Changing a nanobody's interface with a Bacillus SunI-like protein

The target was a sublancin immunity protein SunI-like PH domain-containing protein from an unclassified Bacillus, possibly just one domain of it.

Target sequence: MTVEIMDNEDFIILKWQLSHIEIPKNDILSIKQDDTYAGDPSATVRLGFPYASTDRLLIETRHDKYLVFTNESPKFLRILQTEVK

Starting nanobody, 123 residues: QVQLVESGGGLAQAGGSLRLSCAASGRTSSINVMAWFRQPPGKEREFVAAGRWREDGTYYADSVKGRFTISRDNAKNTVYLQMNSLKPEDTAVYYCAANRLGVIIQEELYAYWGQGTQVTVSS

The two are predicted to dock like this:
């Protein structure tokens, strides 16, 4: 019941219910935690359930602003910072 | 793994120039942005300049804009920081850093760091 987060060398892959989103890593401009309950209203894409999650990750890209409601913020940030073999 | 090695630091007089180099080796295909940060004595590390690796795009802190220029040599996997019109407040350890994203200023998202090179500017 959580947003599924994966990556490869060039993309971050987010899966939520029927949604499958591939974000080119080079397009990611910032990743921040959002402290508000419902999340930043300026986000153009929203994934996950706000009431069932501990964290809100705001991912700004060249094209869209993604708000991800997740219990796995540390895993997500670790994936982005760790080189995958 | 990516390794970053800085060089070119040293002593300069106010108004002088220095050119820093940062050579990247290893799996450099994962690098999308390379940047320079600096840590002045007794202060927190701060952003200086960044350049996109696979496309055009350069970015500068306001304190260095017009004086410092970042450039790259893709054949050598090397990024340069040309520092002109140096001031005593430019004294710092300068770090080369790289990230796998498109991030410019957000230091905590830079995955790769060099060991740093000292730049000292005397008055």
């Amino acid at each position: 019941m959580t947003v599924e987060i994966m990556d490869n060398e060039d993309f971050i892959i987010l899966k939520w219910q029927l949604s499958h989103i591939e974000i080119p890593k080079n397009d990611i401009l910032s990743i921040k935690q959002d402290d508000t309950y419902a999340g930043d209203p300026s986000a153009t894409v929203r994934l996950g359930f706000p009431y069932a999650s501990t964290d809100r990750l705001l991912i700004e890209t060249r094209h869209d602003k993604y708000l991800v409601f997740t219990n796995e913020s540390p895993k997500f940030l670790r994936i982005l910072q760790t080189e995958v073999k | 793994q990516v390794q970053l090695v800085e060089s070119g630091g040293g002593l300069a007089q106010a108004g002088g120039s220095l050119r820093l180099s940062c050579a990247a080796s290893g799996r450099t295909s994962s690098i999308n942005v390379m940047a320079w940060f600096r840590q002045p004595p007794g202060k927190e590390r701060e952003f200086v300049a960044a350049g996109r690796w696979r496309e055009d795009g350069t970015y500068y802190a306001d304190s260095v804009k017009g004086r410092f220029t970042i450039s790259r040599d893709n054949a050598k996997n090397t990024v340069y920081l040309q520092m002109n019109s140096l001031k005593p407040e430019d004294t710092a350890v300068y770090y080369c850093a790289a990230n796998r994203l498109g991030v410019i200023i957000q230091e905590e998202l830079y995955a790769y760091w060099g060991q740093g090179t000292q730049v000292t500017v005397s008055s």

The site combined helical residues around target K25, N26 and Q81, a strand spanning L29 to K32, and loops bearing E9 and E83. The nanobody met it mainly through CDR3. Numbering is sequential along each chain rather than by an antibody scheme, and every change was made in the binder. Structures and binding outcomes alike were computed, not measured.

Candidate 1. E55→D shortened a CDR2 residue that hydrogen-bonded to target N26 and formed a salt bridge with target R62. Predicted binding was greatly reduced, and the starting design remained the running best. No reliable pose emerged. Aspartate may have retained a charge without the reach to pair it.

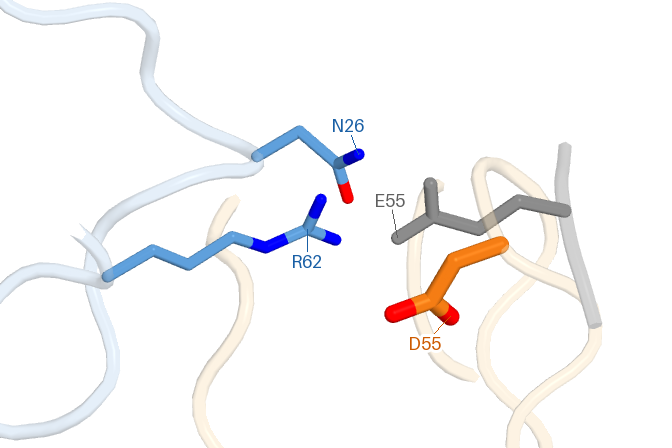
E55→D laid onto the earlier pose near target N26 and R62, with the old side chain gray, the new one orange and target residues blue. Throughout, dashed lines are the polar contacts of just the one model drawn; the description keeps to bonds found in a majority of the models.

Candidate 2. L109→I altered a CDR3 residue that rested against target I31. The candidate was predicted to bind worse and was set aside. Its placement was uncertain. Isoleucine is equally hydrophobic, so leucine's shape probably mattered.

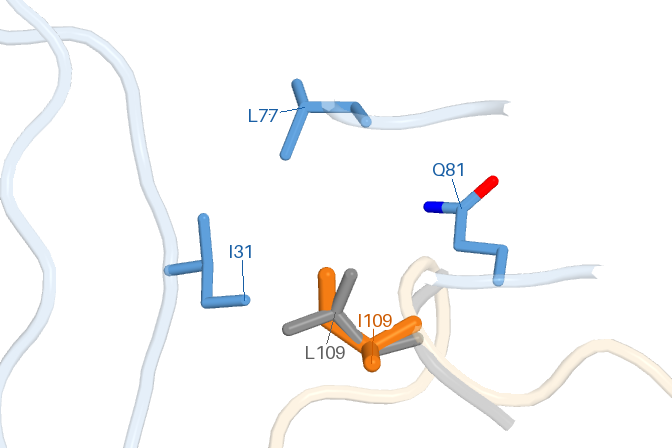
L109→I with target I31, L77 and Q81.

Candidate 3. R100→N and Y112→F both lay in CDR3. R100 formed a salt bridge with target D7, hydrogen-bonded to the T82 backbone and packed against T82 and E83, while sitting near the like charge of K25. Y112 grazed target E83. Predicted binding was improved, and both changes entered the running best. N100 lay against target E83, which F112 still grazed, and binder Q1, R27 and E108 lost polar contacts. Relief of repulsion from target K25 may have helped, although neither change was tested alone.

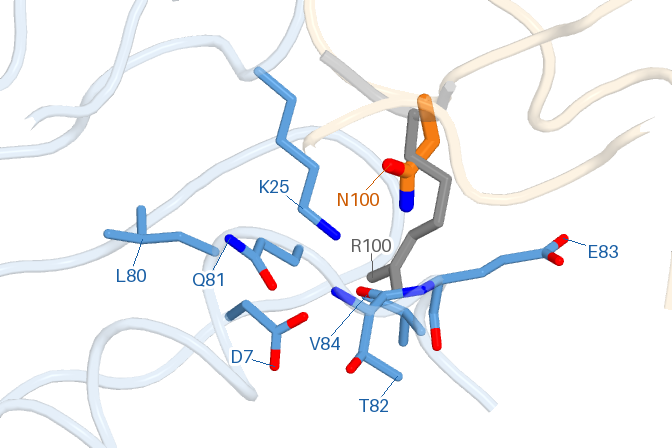
R100→N with target D7, K25 and L80 through V84.

Candidate 4. I104→P replaced a CDR3 residue with no consistent target contact. The change was predicted to be beneficial and was carried forward. P104 only brushed target L29, and a salt bridge from binder R54 to target D10 disappeared. The contacts do not explain the gain, but proline may have stiffened the loop in a useful shape.

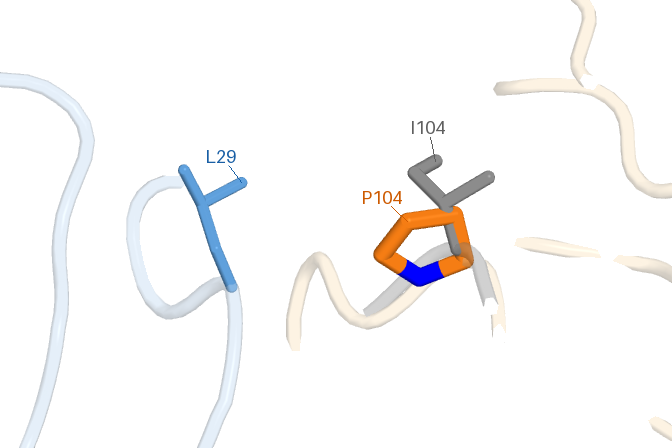
I104→P beside target L29.

Candidate 5. N32→S in CDR1 accompanied V103→W in CDR3. N32 leaned on target N26, while V103 packed against target I28 and L29 and shared a backbone hydrogen bond with I28. The pair was predicted to bind much worse and was dropped. The complex could not be placed reliably. Tryptophan may have crowded the strand, though the serine could also have contributed.

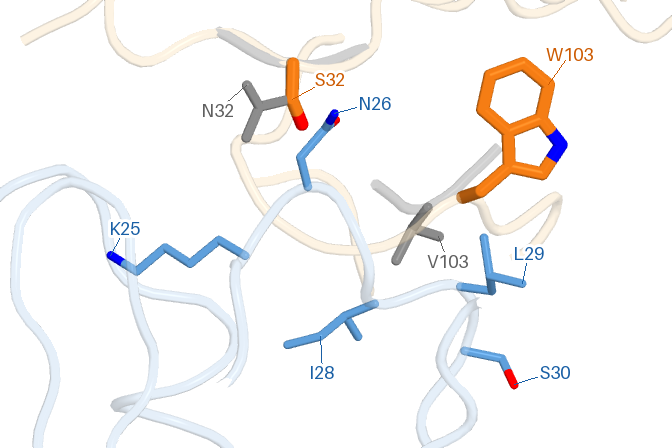
V103→W and N32→S laid onto the earlier pose near target K25, N26 and I28 through S30.

Candidate 6. S29→R, E55→G and N100→F changed all three CDRs. S29 hydrogen-bonded to target E9, E55 paired with target R62, and N100 by now hydrogen-bonded to the target T82 backbone. Predicted binding was improved, making this the running best. The pose shifted. F100 packed against target Q81 and made backbone hydrogen bonds to K25 and Q81, while R29 and G55 only skimmed target E9 and N26, respectively. Binder R52 left the like-charged target R62 and bonded to the target backbone at K25 and I28. This rearrangement may explain the gain, which cannot be assigned to one change. The salt bridge at position 55 was evidently dispensable in this setting.

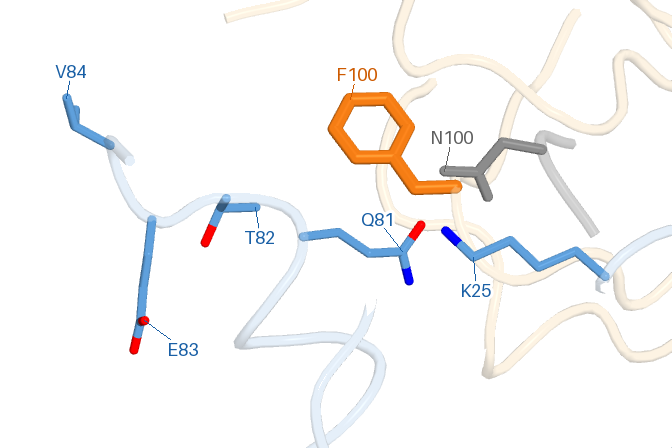
N100→F with target K25 and Q81 through V84.

Candidate 7. P104→L and L109→A altered two CDR3 contacts. P104 now rested on target L29, and L109 packed against target P74 with a backbone hydrogen bond to Q81. Predicted binding fell sharply, and neither change was kept. No dependable pose was found. A looser loop, lost hydrophobic packing or both could account for this.

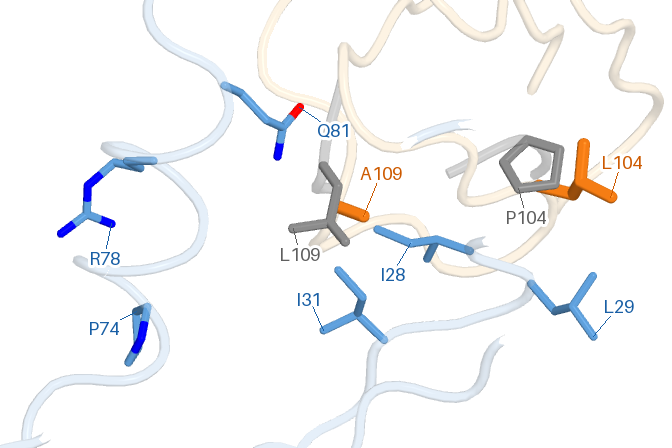
L109→A and P104→L with target L29, I31, P74, R78 and Q81.

Candidate 8. R29→S and F100→R restored two starting residues. R29 had grazed target E9, and F100 had engaged target K25 and Q81. The candidate was predicted to bind worse and was not retained. S29 regained its hydrogen bond to target E9 and R100 its salt bridge with D7, but R100 again lay near the positive K25 and lacked the Q81 contacts. Binder F112 also lost its packing on target Q81. The recovered polar bonds apparently did not compensate.

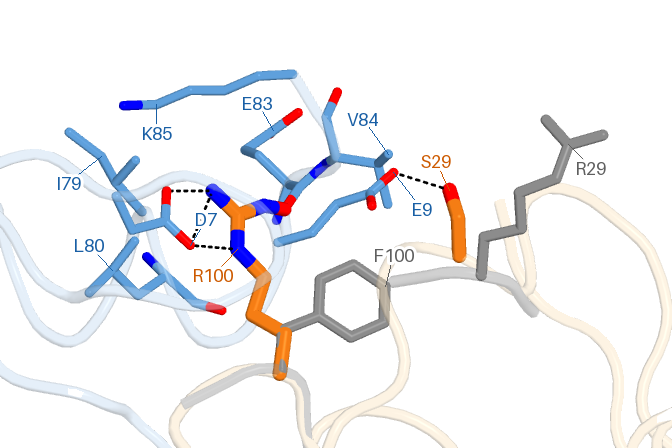
F100→R and R29→S with target D7, E9, L80 and E83.

Candidate 9. F100→Y added a hydroxyl to the ring against target Q81, and G102→Y enlarged a residue that lightly touched target K25 and I28. Together they were predicted to be strongly deleterious and were discarded. No convincing pose formed. The loop may have needed glycine's small size, although the hydroxyl's effect was not separated.

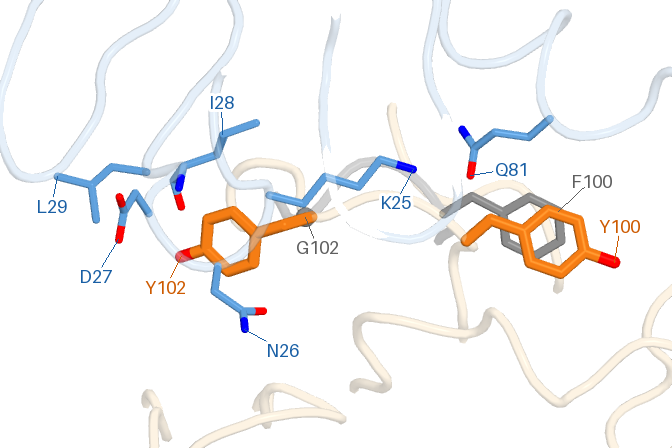
F100→Y and G102→Y laid onto the earlier pose near target K25 through L29 and Q81.

Candidate 10. R27→I, R54→H and Y110→R spanned the three CDRs. R27 skimmed target E83 and K85, and Y110 skimmed target R78. R54 again formed a salt bridge with target D10, along with hydrogen bonds to E9 and N26. Predicted binding was far lower, so the running best stood. The pose was unresolved. Losing the D10 pairing or placing a positive charge near target R78 were among the possible causes.

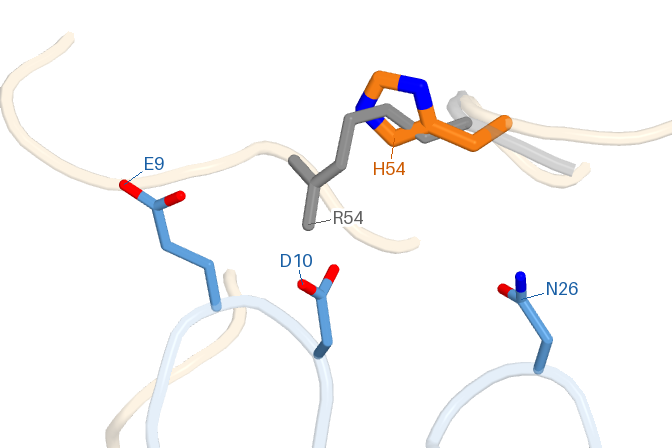
R54→H laid onto the earlier pose near target E9, D10 and N26.

Candidate 11. V103→L lengthened a side chain now lying against target S30 and I31, and L109→E put an acid at the contact with target P74. The candidate was predicted to bind much worse and was rejected. It had no well-defined pose. Burying a charge is costly, and leucine may also have fitted the strand poorly.

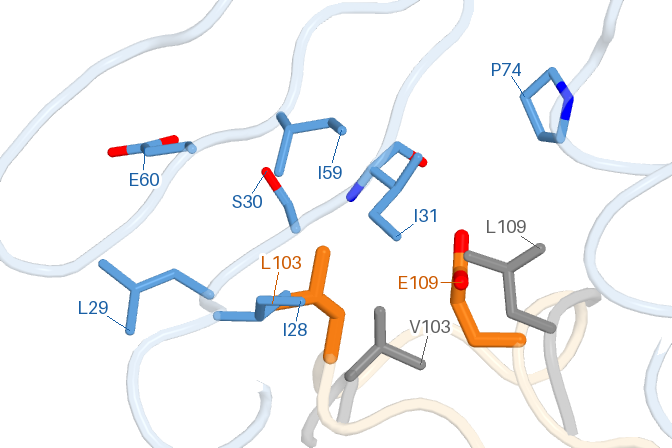
V103→L and L109→E laid onto the earlier pose near target I28 through I31 and P74.

Candidate 12. F112→S removed a ring that lay against target Q81 and T82. Predicted binding was greatly reduced, and phenylalanine stayed. S112 made no lasting contact, and binder F100 lost its hold on target Q81. Binder L101 moved from target L77 to I31 and L80. This single change suggested that the ring both covered the helix and supported neighboring contacts.

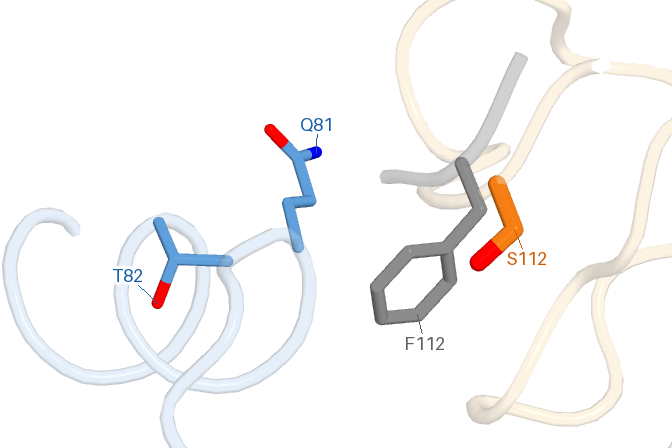
F112→S with target Q81 and T82.

Candidate 13. G55→F and E108→Y introduced two aromatic rings. G55 brushed target N26, and E108 made a backbone hydrogen bond to target R78. The pair was predicted to be highly deleterious and went no further. Its docking was uncertain. Either ring might have been too bulky, and any attraction between the glutamate and target R78 would have been lost.

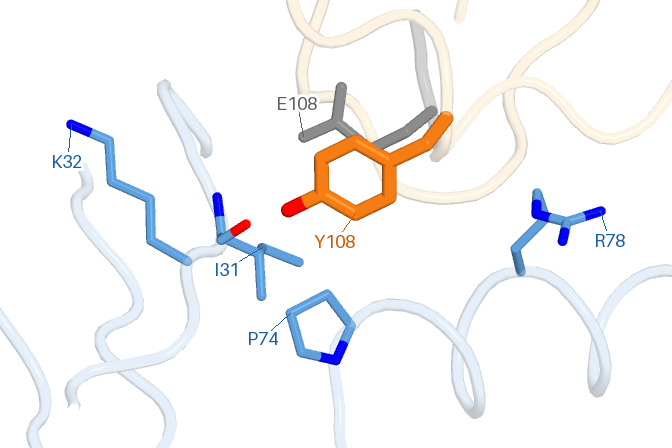
E108→Y laid onto the earlier pose near target I31, K32, P74 and R78.

Candidate 14. G102→L and L109→Y enlarged the residues beside target K25 and I28 and against target P74, respectively. Predicted binding dropped steeply, and both were left behind. No reliable pose was obtained. Crowding was plausible at either position, consistent with the earlier changes at each.

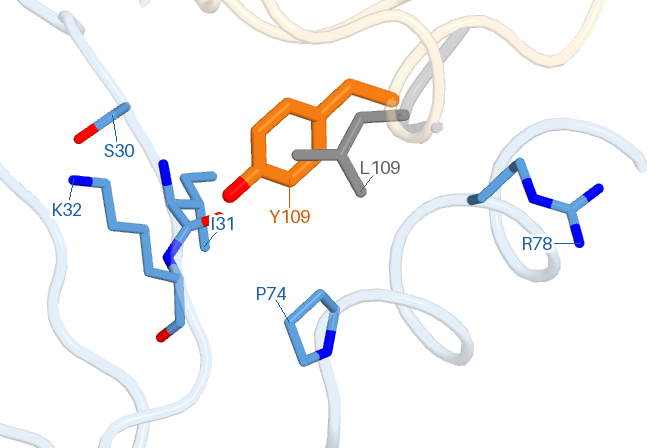
L109→Y laid onto the earlier pose near target S30 through K32, P74 and R78.

Candidate 15. F100→V, V103→H and A111→Y all lay in CDR3. F100 and A111 packed against target Q81, and V103 against target S30 and I31. The candidate was predicted to bind far worse and was not adopted. Without a dependable pose the cause was unclear, though redistributing bulk around target Q81 may have spoiled the fit.

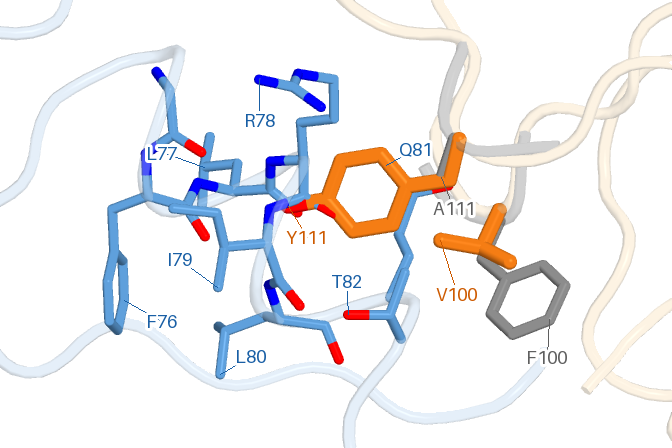
A111→Y and F100→V laid onto the earlier pose near target K75 through T82.

Candidate 16. R27→D reversed the charge of a CDR1 residue that only grazed target E83 and K85. The change was predicted to be strongly deleterious and was dropped. No trustworthy pose remained. Such light contacts hardly explain the loss, but arginine may have complemented the negative charge of target E83, which aspartate would repel.

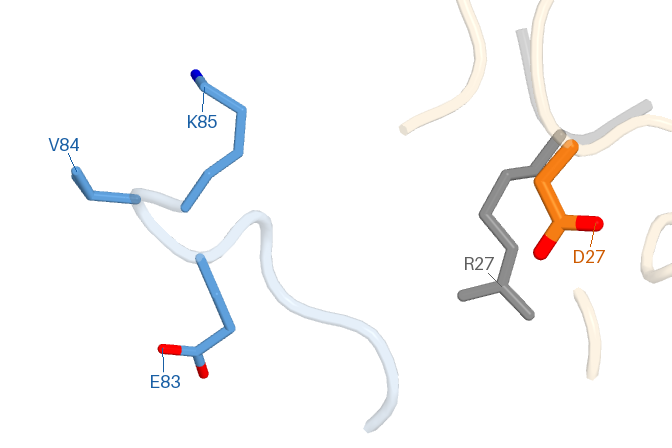
R27→D laid onto the earlier pose near target E83, V84 and K85.

The overall best was candidate 6, which differed from the start by S29→R, E55→G, R100→F, I104→P and Y112→F. It was predicted to bind far better than the starting design, with moderate confidence in the modelled interface.

Final sequence: QVQLVESGGGLAQAGGSLRLSCAASGRTRSINVMAWFRQPPGKEREFVAAGRWRGDGTYYADSVKGRFTISRDNAKNTVYLQMNSLKPEDTAVYYCAANFLGVPIQEELYAFWGQGTQVTVSS

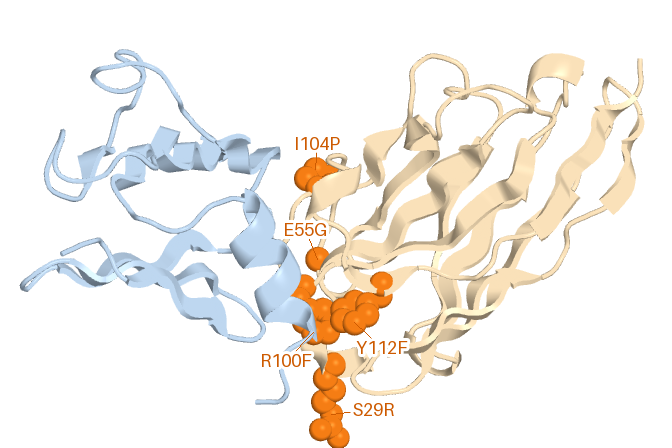
The final complex, with the target pale blue, the binder pale orange and side chains that differ from the start as orange spheres.

The predictions favored a CDR3 fitted closely to both the target's helix and its strand. On the helix, they favored aromatic rings at binder positions 100 and 112 and a small alanine at 111 around target Q81, with leucines at 101 and 109 against target L77 and P74. Along target L29 to I31, they favored compact valine at 103 and proline at 104, preceded by glycine at 102. In the best model, binder R52 and R54 supplied polar anchors to the target backbone and D10, and E108 sat beside target R78.

Single changes argued against an acid at binder position 27, serine at 112 and, in the starting pose, isoleucine at 109 or aspartate at 55. With less certainty, combined changes argued against added bulk at 102 and 103 and against arginine at 100, near target K25.